The binder covers a largely helical surface of the manganese transport regulator from Eggerthellaceae, where exposed nonpolar side chains lie among arginines and acidic residues. It is an 89-residue minibinder that lays its first helix across this surface, with smaller contributions from its second and third helices. All structures and effects on binding described here come from computer prediction, and none has been measured.

The target sequence is MGGRESSEDYLEAILVIRRLRGSCRNVDIAERMGVAKPSVTKALGNLARRGLAEVVGRDVRLTEEGGRLAEATLDKHRFFERLLVESGVDAETASAEACRMEHCLSEDSYRRFAAYLGSRRDEGDGG

The starting binder is SSIPRWLRRYISNKMLELKEEVRRLRRAGRLDKEEARRSLRRLVRELYRVARPAAARSGGWSPEQWRELREFIRDLAEVVEEEIAKPPQ

The two are predicted to dock like this:
């Protein structure tokens, strides 16, 4: 139950860590996720079996598919979190709700929804 | 020994956002390093404004938790500063 959401959280973590630091170690993931290193090792094994991540030496990398999924997850999280904060929701609530909301929409629905809201917020009367 | 997971994620994501913006501006030849440093300082202040109410809701944080937060923010701010300092590409 929630295994897909957990996997997406790990993929997002790997993506963010790699983009911040250029590489990603198990300890970096454990620190970000607030979990013990054995939990990270188990999660990475699962992701590797699914072709989403791999470990090269001590560096944790995303496969092409893992990277796409991680990016999609991060984009949804950022979109919903920003929208909620801009609406006056405190950051803790916004973060928690964004995490739940990112699992509620198909990728296609999310893209259409985000585009609709973005064009309405940016359009003003500049047309 | 832990600040909340949601807060670690929030901080990392915000720092990455700024790093990506700095990179984008540098590659476009539009990076103003002093403005980028001001943006980083504003972000750090915002992160503390977010953390204080969170700590209060959990009954207060130990000195160790506050030290952990400071170190985490400092380490990530250094990553962003490194990006700001890069020569033009």
């Amino acid at each position: 139950m929630g295994g897909r959401e957990s996997s997406e959280d790990y993929l997002e973590a790997i993506l963010v860590i790699r983009r911040l630091r250029g590489s990603c170690r198990n300890v970096d993931i454990a620190e970000r996720m607030g979990v013990a290193k054995p939990s990270v090792t188990k999660a990475l094994g699962n992701l590797a079996r699914r072709g989403l991540a791999e470990v090269v030496g001590r560096d944790v990398r995303l496969t092409e598919e893992g990277g796409r999924l991680a990016e999609a997850t991060l984009d949804k999280h950022r979109f919903f979190e920003r929208l909620l904060v801009e609406s006056g929701v405190d950051a803790e609530t916004a973060s928690a709700e964004a995490c739940r909301m990112e699992h509620c929409l198909s990728e296609d629905s999310y893209r259409r929804f985000a585009a609709y809201l973005g064009s309405r917020r940016d359009e003003g009367d500049g047309g | 020994s832990s600040i909340p997971r949601w807060l670690r994620r929030y901080i990392s994501n915000k720092m990455l956002e700024l790093k990506e913006e700095v990179r984008r501006l540098r590659r476009a030849g539009r990076l103003d390093k002093e403005e980028a440093r001001r943006s980083l300082r504003r972000l750090v202040r915002e992160l503390y404004r977010v953390a204080r109410p969170a700590a209060a809701r959990s009954g207060g944080w130990s000195p160790e938790q506050w030290r952990e937060l400071r170190e985490f923010i400092r380490d990530l701010a250094e990553v962003v500063e490194e990006e700001i300092a890069k020569p033009p590409q």

Each mutant is compared with the parent, meaning the best design so far. Edits are always in the binder, and the partners named for them belong to the target.

The first mutant combines leucine 16 to isoleucine with leucine 76 to tyrosine. Binder Leu16, on the first helix, rests against the target's Val16, Arg19 and Leu20, while Leu76, on the third, grazes Leu20 and Arg21. Computed binding goes down sharply. Isoleucine keeps the same partners and tyrosine leans on Leu20, so the contacts offer no clear explanation.

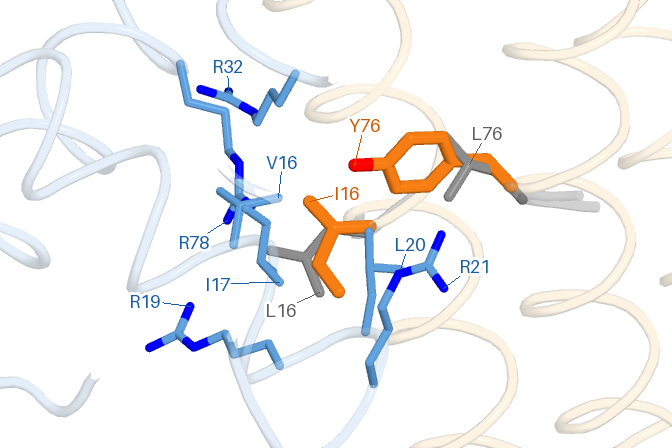
Leucine 16 to isoleucine and leucine 76 to tyrosine near target Val16, Arg19 and Leu20, with old side chains gray, new ones orange and target residues blue. Only one of the repeated predictions is pictured each time, with dashes for its possible hydrogen bonds; some don't hold up in repeat predictions, and the text doesn't count them.

Next come tryptophan 6 to phenylalanine, arginine 9 to methionine and leucine 16 to phenylalanine. Binder Trp6 covers the target's Ala91 and hydrogen-bonds to Glu92, and Arg9 lies against Arg32 despite their like charges. This mutant is a far poorer predicted binder. It cannot be placed reliably on the target, which leaves no new contacts to interpret.

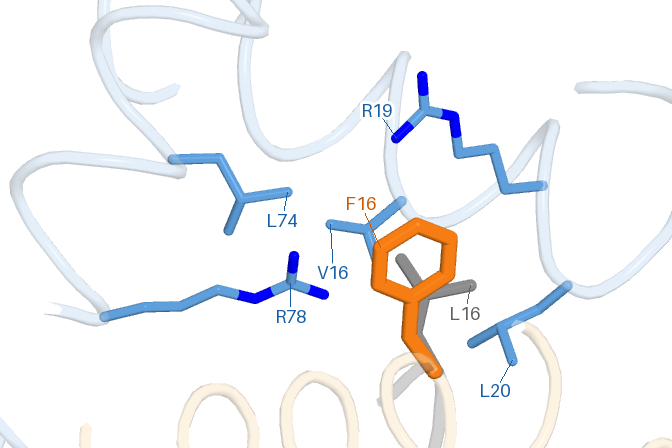
Leucine 16 to phenylalanine beside target Val16, Arg19, Leu20, Leu74 and Arg78.

Tryptophan 6 to aspartate, leucine 16 to lysine and valine 50 to serine change both residues just described at 6 and 16, plus a second-helix contact with the target's Ala91. Predicted binding is greatly reduced, again with an uncertain placement. Aspartate near Glu92 and lysine near Arg19 could each meet charge repulsion.

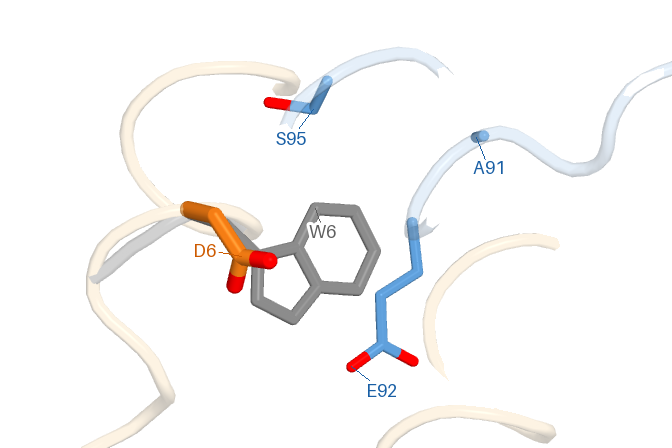
Tryptophan 6 to aspartate, laid onto the parent's pose, with target Ala91, Glu92 and Ser95.

Leucine 16 to proline is paired with glutamate 20 to tyrosine. Binder Glu20, a turn beyond Leu16, forms salt bridges with the target's Arg19 and Arg78. The pair is predicted to weaken binding severely. Proline reaches Val16 and Leu20 but probably strains the helix, and tyrosine only brushes Arg19, with no charge to offer it.

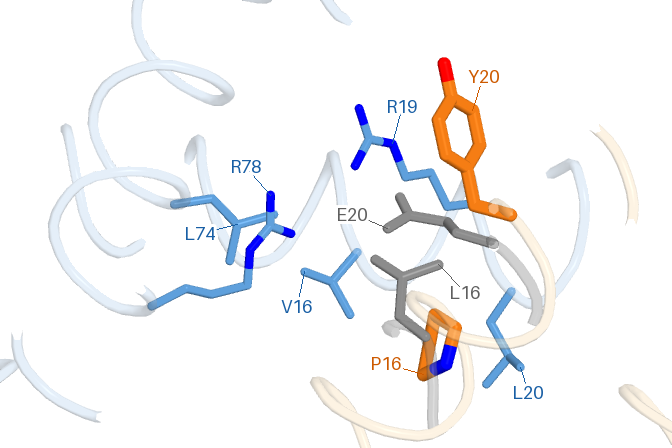
Leucine 16 to proline and glutamate 20 to tyrosine, facing target Val16, Arg19, Leu20 and Arg78.

Glutamate 17 to aspartate comes with alanine 54 to serine. Binder Glu17 pairs with the target's Arg78 and Arg82, and Ala54 just reaches Glu92. Predicted binding is essentially unchanged. Aspartate retains the Arg78 bridge and serine hydrogen-bonds to Glu92, while binder Asn13 loses its bond to Arg32. The Arg82 bridge may be dispensable, or its loss may be offset.

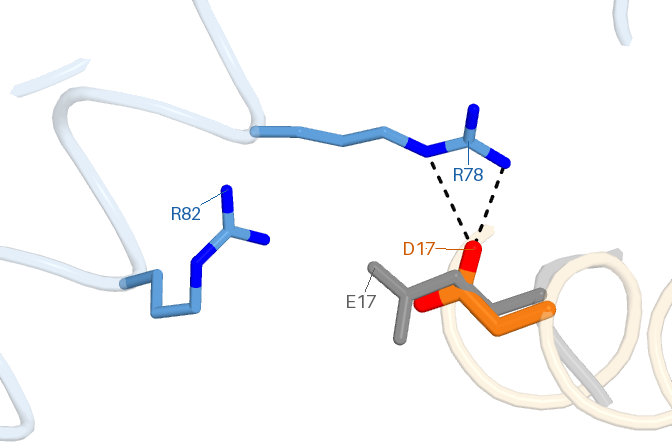
Glutamate 17 to aspartate, with target Arg78 and Arg82.

Glutamate 17 to arginine reverses the charge facing those arginines, and valine 79 to alanine shortens a third-helix contact with the target's Leu20. The mutant is expected to be a weaker binder. Both new residues make only glancing contact, so lost charge pairing and looser packing are each plausible causes.

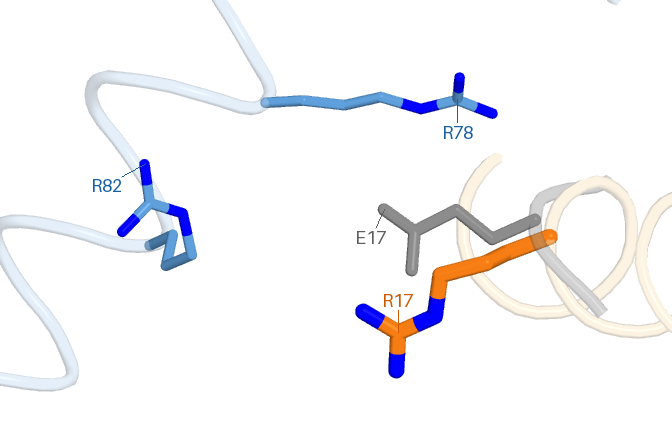
Glutamate 17 to arginine opposite target Arg78 and Arg82.

The following mutant carries asparagine 13 to glutamate, lysine 19 to leucine and glutamate 20 to isoleucine. Binder Asn13 hydrogen-bonds to the target's Arg32, Lys19 bonds to the backbone of Arg19 and Leu20, and Glu20 holds its arginines. Computed binding falls steeply. The new glutamate pairs with Arg32 but sits close to acidic Glu12 and Glu81. Leucine and isoleucine cannot replace the polar bonds of their predecessors, which likely adds to the cost.

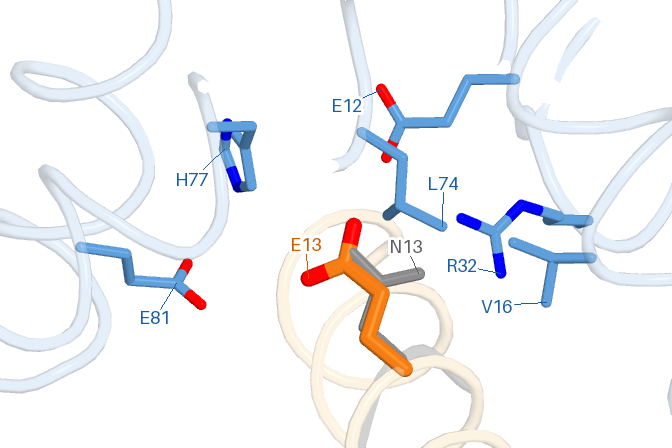
Asparagine 13 to glutamate among target Glu12, Arg32, Leu74 and Glu81.

Arginine 9 to glutamate, glutamate 17 to glutamine and glutamate 20 to tryptophan alter the charges facing the target's Arg32, Arg78 and Arg19. The result is a much poorer predicted binder. Glutamate at 9 touches Arg32 without forming a salt bridge, and the other new residues merely skim their arginines. Removing both acids around Arg78 is the likeliest problem.

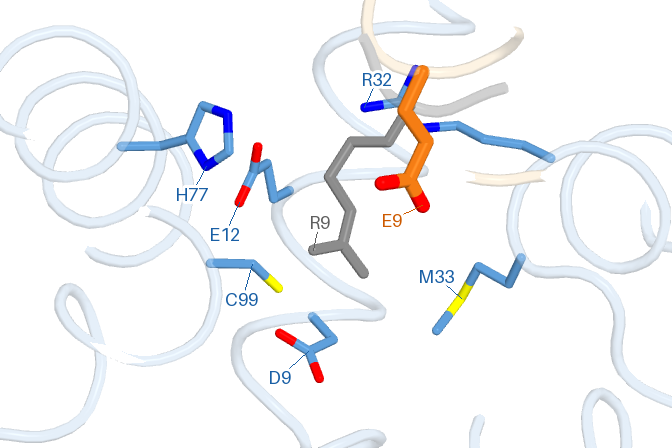
Arginine 9 to glutamate near target Glu12, Arg32 and Met33.

Methionine 15 to histidine, leucine 16 to lysine and phenylalanine 72 to tyrosine are tried together. Beside binder Leu16, Met15 grazes the target's Leu20, while Phe72 has no consistent partner. Predicted binding is drastically reduced, and no dependable pose emerges. Both mutants with lysine at 16 behave this way, suggesting that a positive charge suits that partly nonpolar site badly.

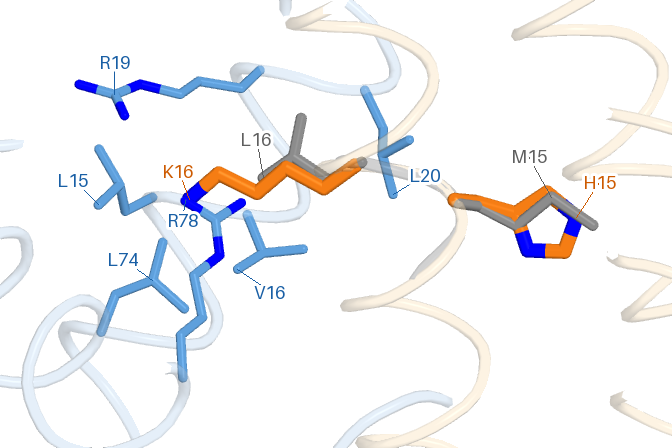
Leucine 16 to lysine and methionine 15 to histidine, laid onto the parent's pose, with target Val16, Arg19 and Leu20.

Leucine 16 to phenylalanine returns, now with lysine 19 to tyrosine, so the edits affect both the packing and the backbone bonds around the target's Leu20. Computed binding goes down a long way. The phenylalanine reaches Leu74 and Arg78 but leaves Val16, and tyrosine makes none of lysine's bonds. Touching more of the target apparently need not mean fitting it better.

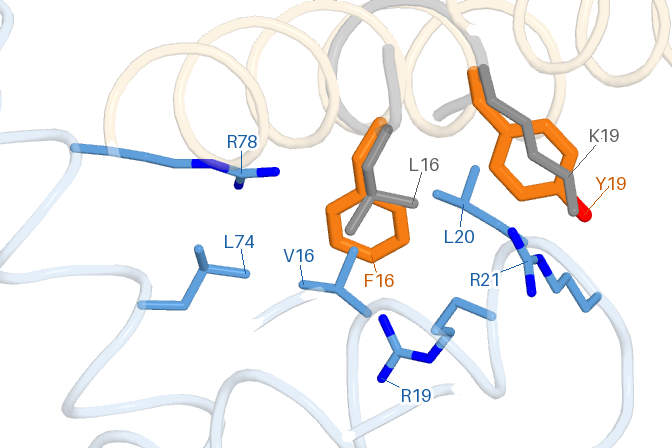
Leucine 16 to phenylalanine and lysine 19 to tyrosine, with target Val16, Arg19, Leu20, Leu74 and Arg78.

Leucine 16 to threonine and glutamate 20 to leucine change neighbors that share the target's Arg19. They are predicted to weaken binding. Threonine no longer reaches Val16, and leucine lies along Arg19, probably a poor substitute for salt bridges. Binder Arg8 also loses its pairing with Glu31.

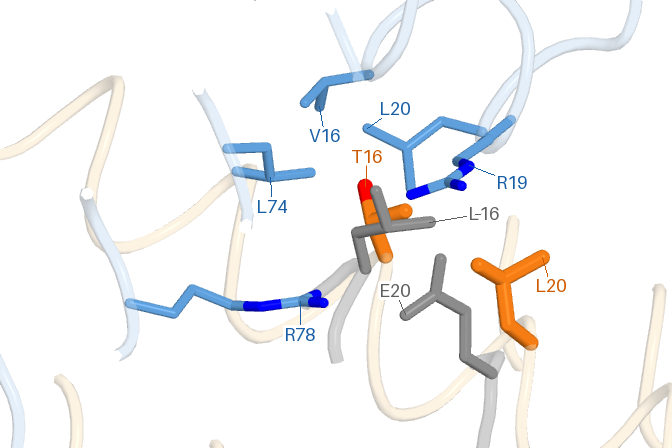
Leucine 16 to threonine and glutamate 20 to leucine against target Val16, Arg19, Leu20 and Arg78.

Asparagine 13 to methionine, methionine 15 to leucine and glutamate 17 to serine involve the contacts with the target's Arg32, Leu20 and Arg78, respectively. This is a poorer predicted binder. Methionine settles against Glu12, Leu74 and His77, and leucine remains peripheral. Serine gives up the salt bridges, and those from binder Arg8 to Glu31 and Arg57 to Asp90 also go, perhaps outweighing the new packing.

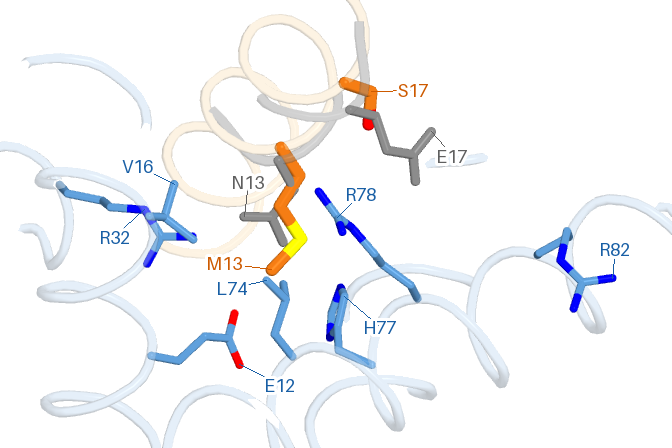
Asparagine 13 to methionine and glutamate 17 to serine, with target Glu12, Leu74, His77 and Arg78.

Another mutant combines leucine 16 to tryptophan, glutamate 20 to lysine and phenylalanine 72 to aspartate. Of the old residues, Leu16 and Glu20 engage the target around Arg19, and Phe72 has no steady contact. It is expected to be a far weaker binder. Tryptophan misses Val16, aspartate only brushes Arg21, and lysine sits near Arg78, presumably turning attraction into repulsion.

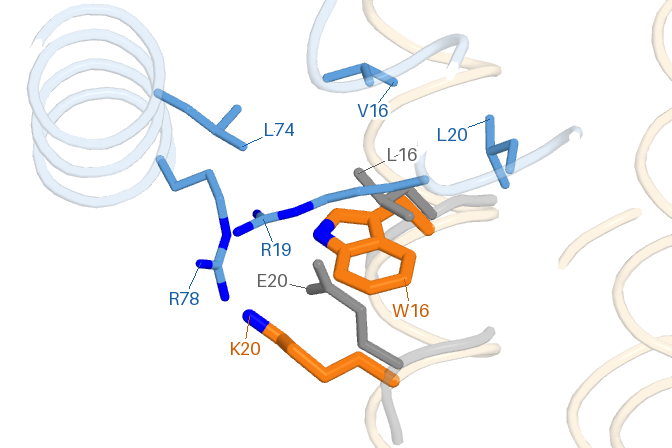
Leucine 16 to tryptophan and glutamate 20 to lysine near target Val16, Arg19, Leu20 and Arg78.

Tryptophan 6 to serine and methionine 15 to serine replace the ring on the target's Ala91 and Glu92 and the light touch on Leu20. Predicted binding is improved, and both edits enter the parent. Binder Ser6 nestles against Glu92 and Ala96, its backbone hydrogen-bonding to Ser95, and Pro4 now meets Glu92. The smaller residue may let this end of the helix sit closer, although Ser15, still peripheral, could also contribute.

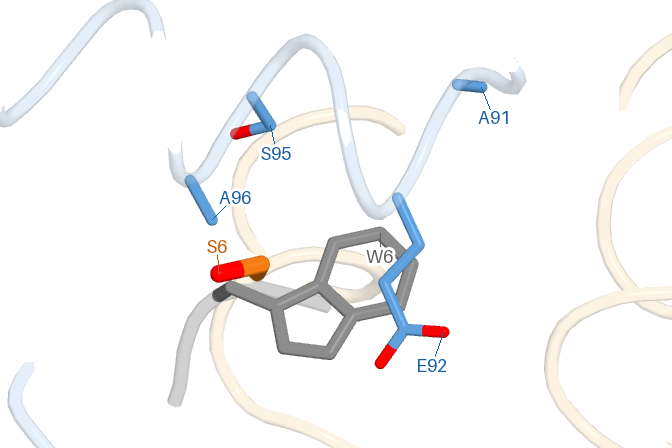
Tryptophan 6 to serine beside target Ala91, Glu92, Ser95 and Ala96.

On this parent come arginine 5 to proline, tyrosine 10 to phenylalanine and lysine 19 to arginine. Binder Arg5 contacts the target's Met33, Tyr10 lies on Glu81 and Ala91, and Lys19 makes its backbone bonds. Computed binding drops heavily. The residues at 10 and 19 keep those interactions, but proline only grazes Arg32, and binder Leu76 and Val79 come away from Leu20. Losing support at both ends of the interface may explain the drop.

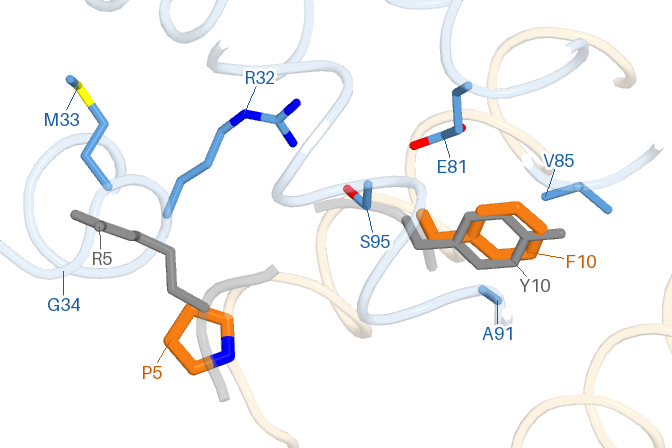
Tyrosine 10 to phenylalanine and arginine 5 to proline, with target Arg32, Met33, Glu81 and Ala91.

Asparagine 13 to isoleucine, glutamate 17 to aspartate and valine 79 to isoleucine change residues touching the target's Arg32, Arg78 and Leu20, respectively. The mutant is expected to be a stronger binder and becomes the parent, with all three edits. Binder Ile13 rests on Leu74 and His77, Asp17 preserves the Arg78 bridge, and Ile79 reaches Arg21 as well as Leu20. Binder Arg5 also gains Gly34, and Arg9 bonds to Ser95. Added nonpolar packing plausibly helps here because, unlike in the mutant with methionine at 13, an acid remains at 17.

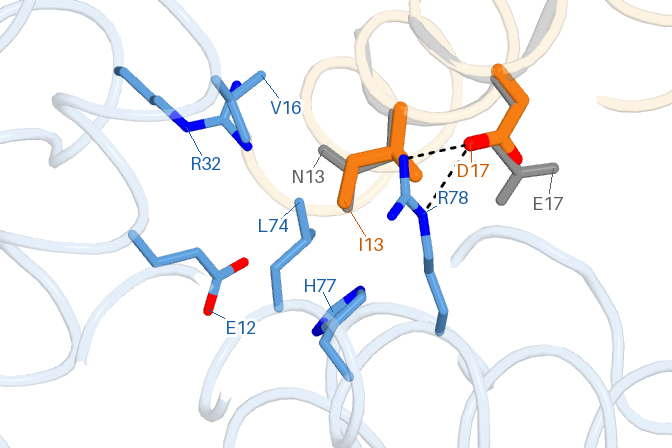
Asparagine 13 to isoleucine and glutamate 17 to aspartate, with target Arg32, Leu74, His77 and Arg78.

Serine 6 to tryptophan and aspartate 17 to glutamate restore starting residues facing the target's Glu92 and Arg78, while tyrosine 10 to arginine replaces the ring on Glu81 and Ala91. Predicted binding stays about level, and the parent is kept. Tryptophan bonds to Glu92, arginine pairs with Glu81, and glutamate regains Arg82, but the recent contacts of binder Pro4 with Glu92, Arg5 with Gly34 and Arg9 with Ser95 disappear. Gains and losses may cancel, so serine at 6 does not look essential.

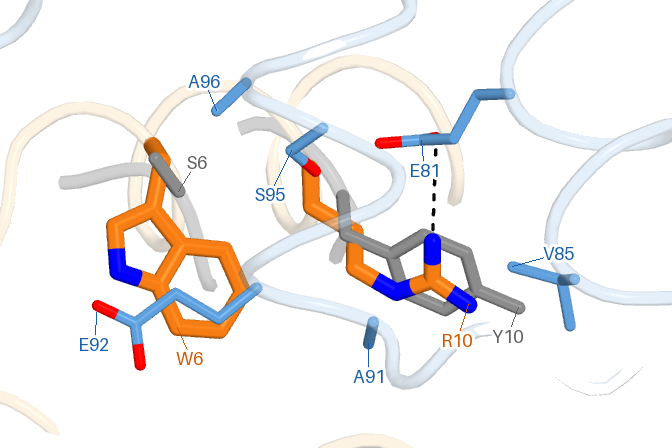
Serine 6 to tryptophan and tyrosine 10 to arginine near target Glu81, Ala91, Glu92 and Ser95.

Arginine 9 to tyrosine is combined with lysine 19 to leucine. Binder Arg9 now bonds to the target's Ser95 and touches Cys99, while Lys19 still holds the backbone of Arg19 and Leu20. The edits are predicted to weaken binding. Tyrosine lies against Arg32 and Cys99 and leucine against Leu20, but neither keeps the old hydrogen bonds. That probably matters, as may the departure of binder Leu76 and Ile79 from Leu20.

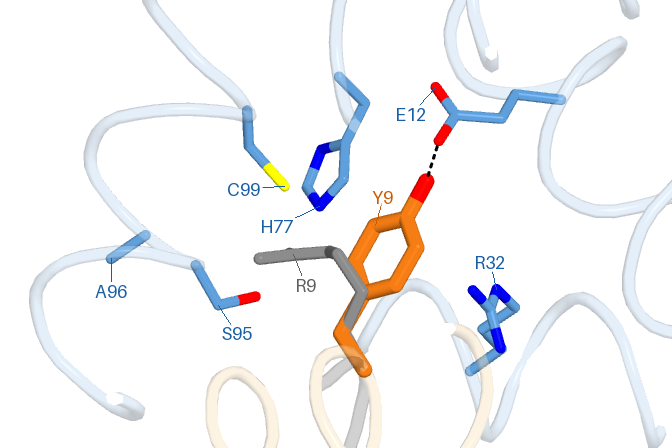
Arginine 9 to tyrosine among target Arg32, Ser95 and Cys99.

The best design therefore carries serine at 6 and 15, isoleucine at 13 and 79, and aspartate at 17. It is a far better predicted binder than the start, with a confidently modelled interface.

Its sequence is SSIPRSLRRYISIKSLDLKEEVRRLRRAGRLDKEEARRSLRRLVRELYRVARPAAARSGGWSPEQWRELREFIRDLAEIVEEEIAKPPQ

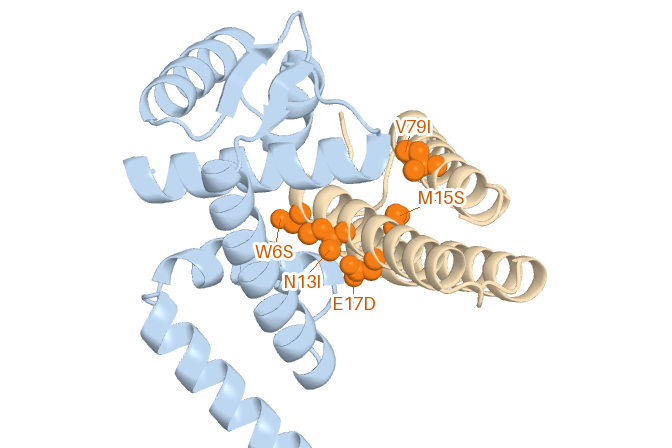
The final complex, with the target pale blue, the binder pale orange and side chains that differ from the start as orange spheres.

Since no edit was tested alone, the lessons rest on recurring patterns. The predictions favor leucine at binder position 16, against the target's Val16, Arg19 and Leu20, and acids beside it: glutamate at 20 for Arg19 and Arg78, and either aspartate or glutamate at 17 for Arg78. They also favor lysine at 19 for the target backbone, isoleucine at 13 over Leu74 and His77, and isoleucine at 79 against Leu20. Near the start of the helix, the preferred design keeps arginines at 5, 8 and 9 for Met33, Glu31 and Ser95, while position 6 can take serine or tryptophan in suitable company. The changes to avoid, by these predictions, are neutral or positive residues at 17 and 20, replacements for Leu16 or Lys19, and prolines in the first helix.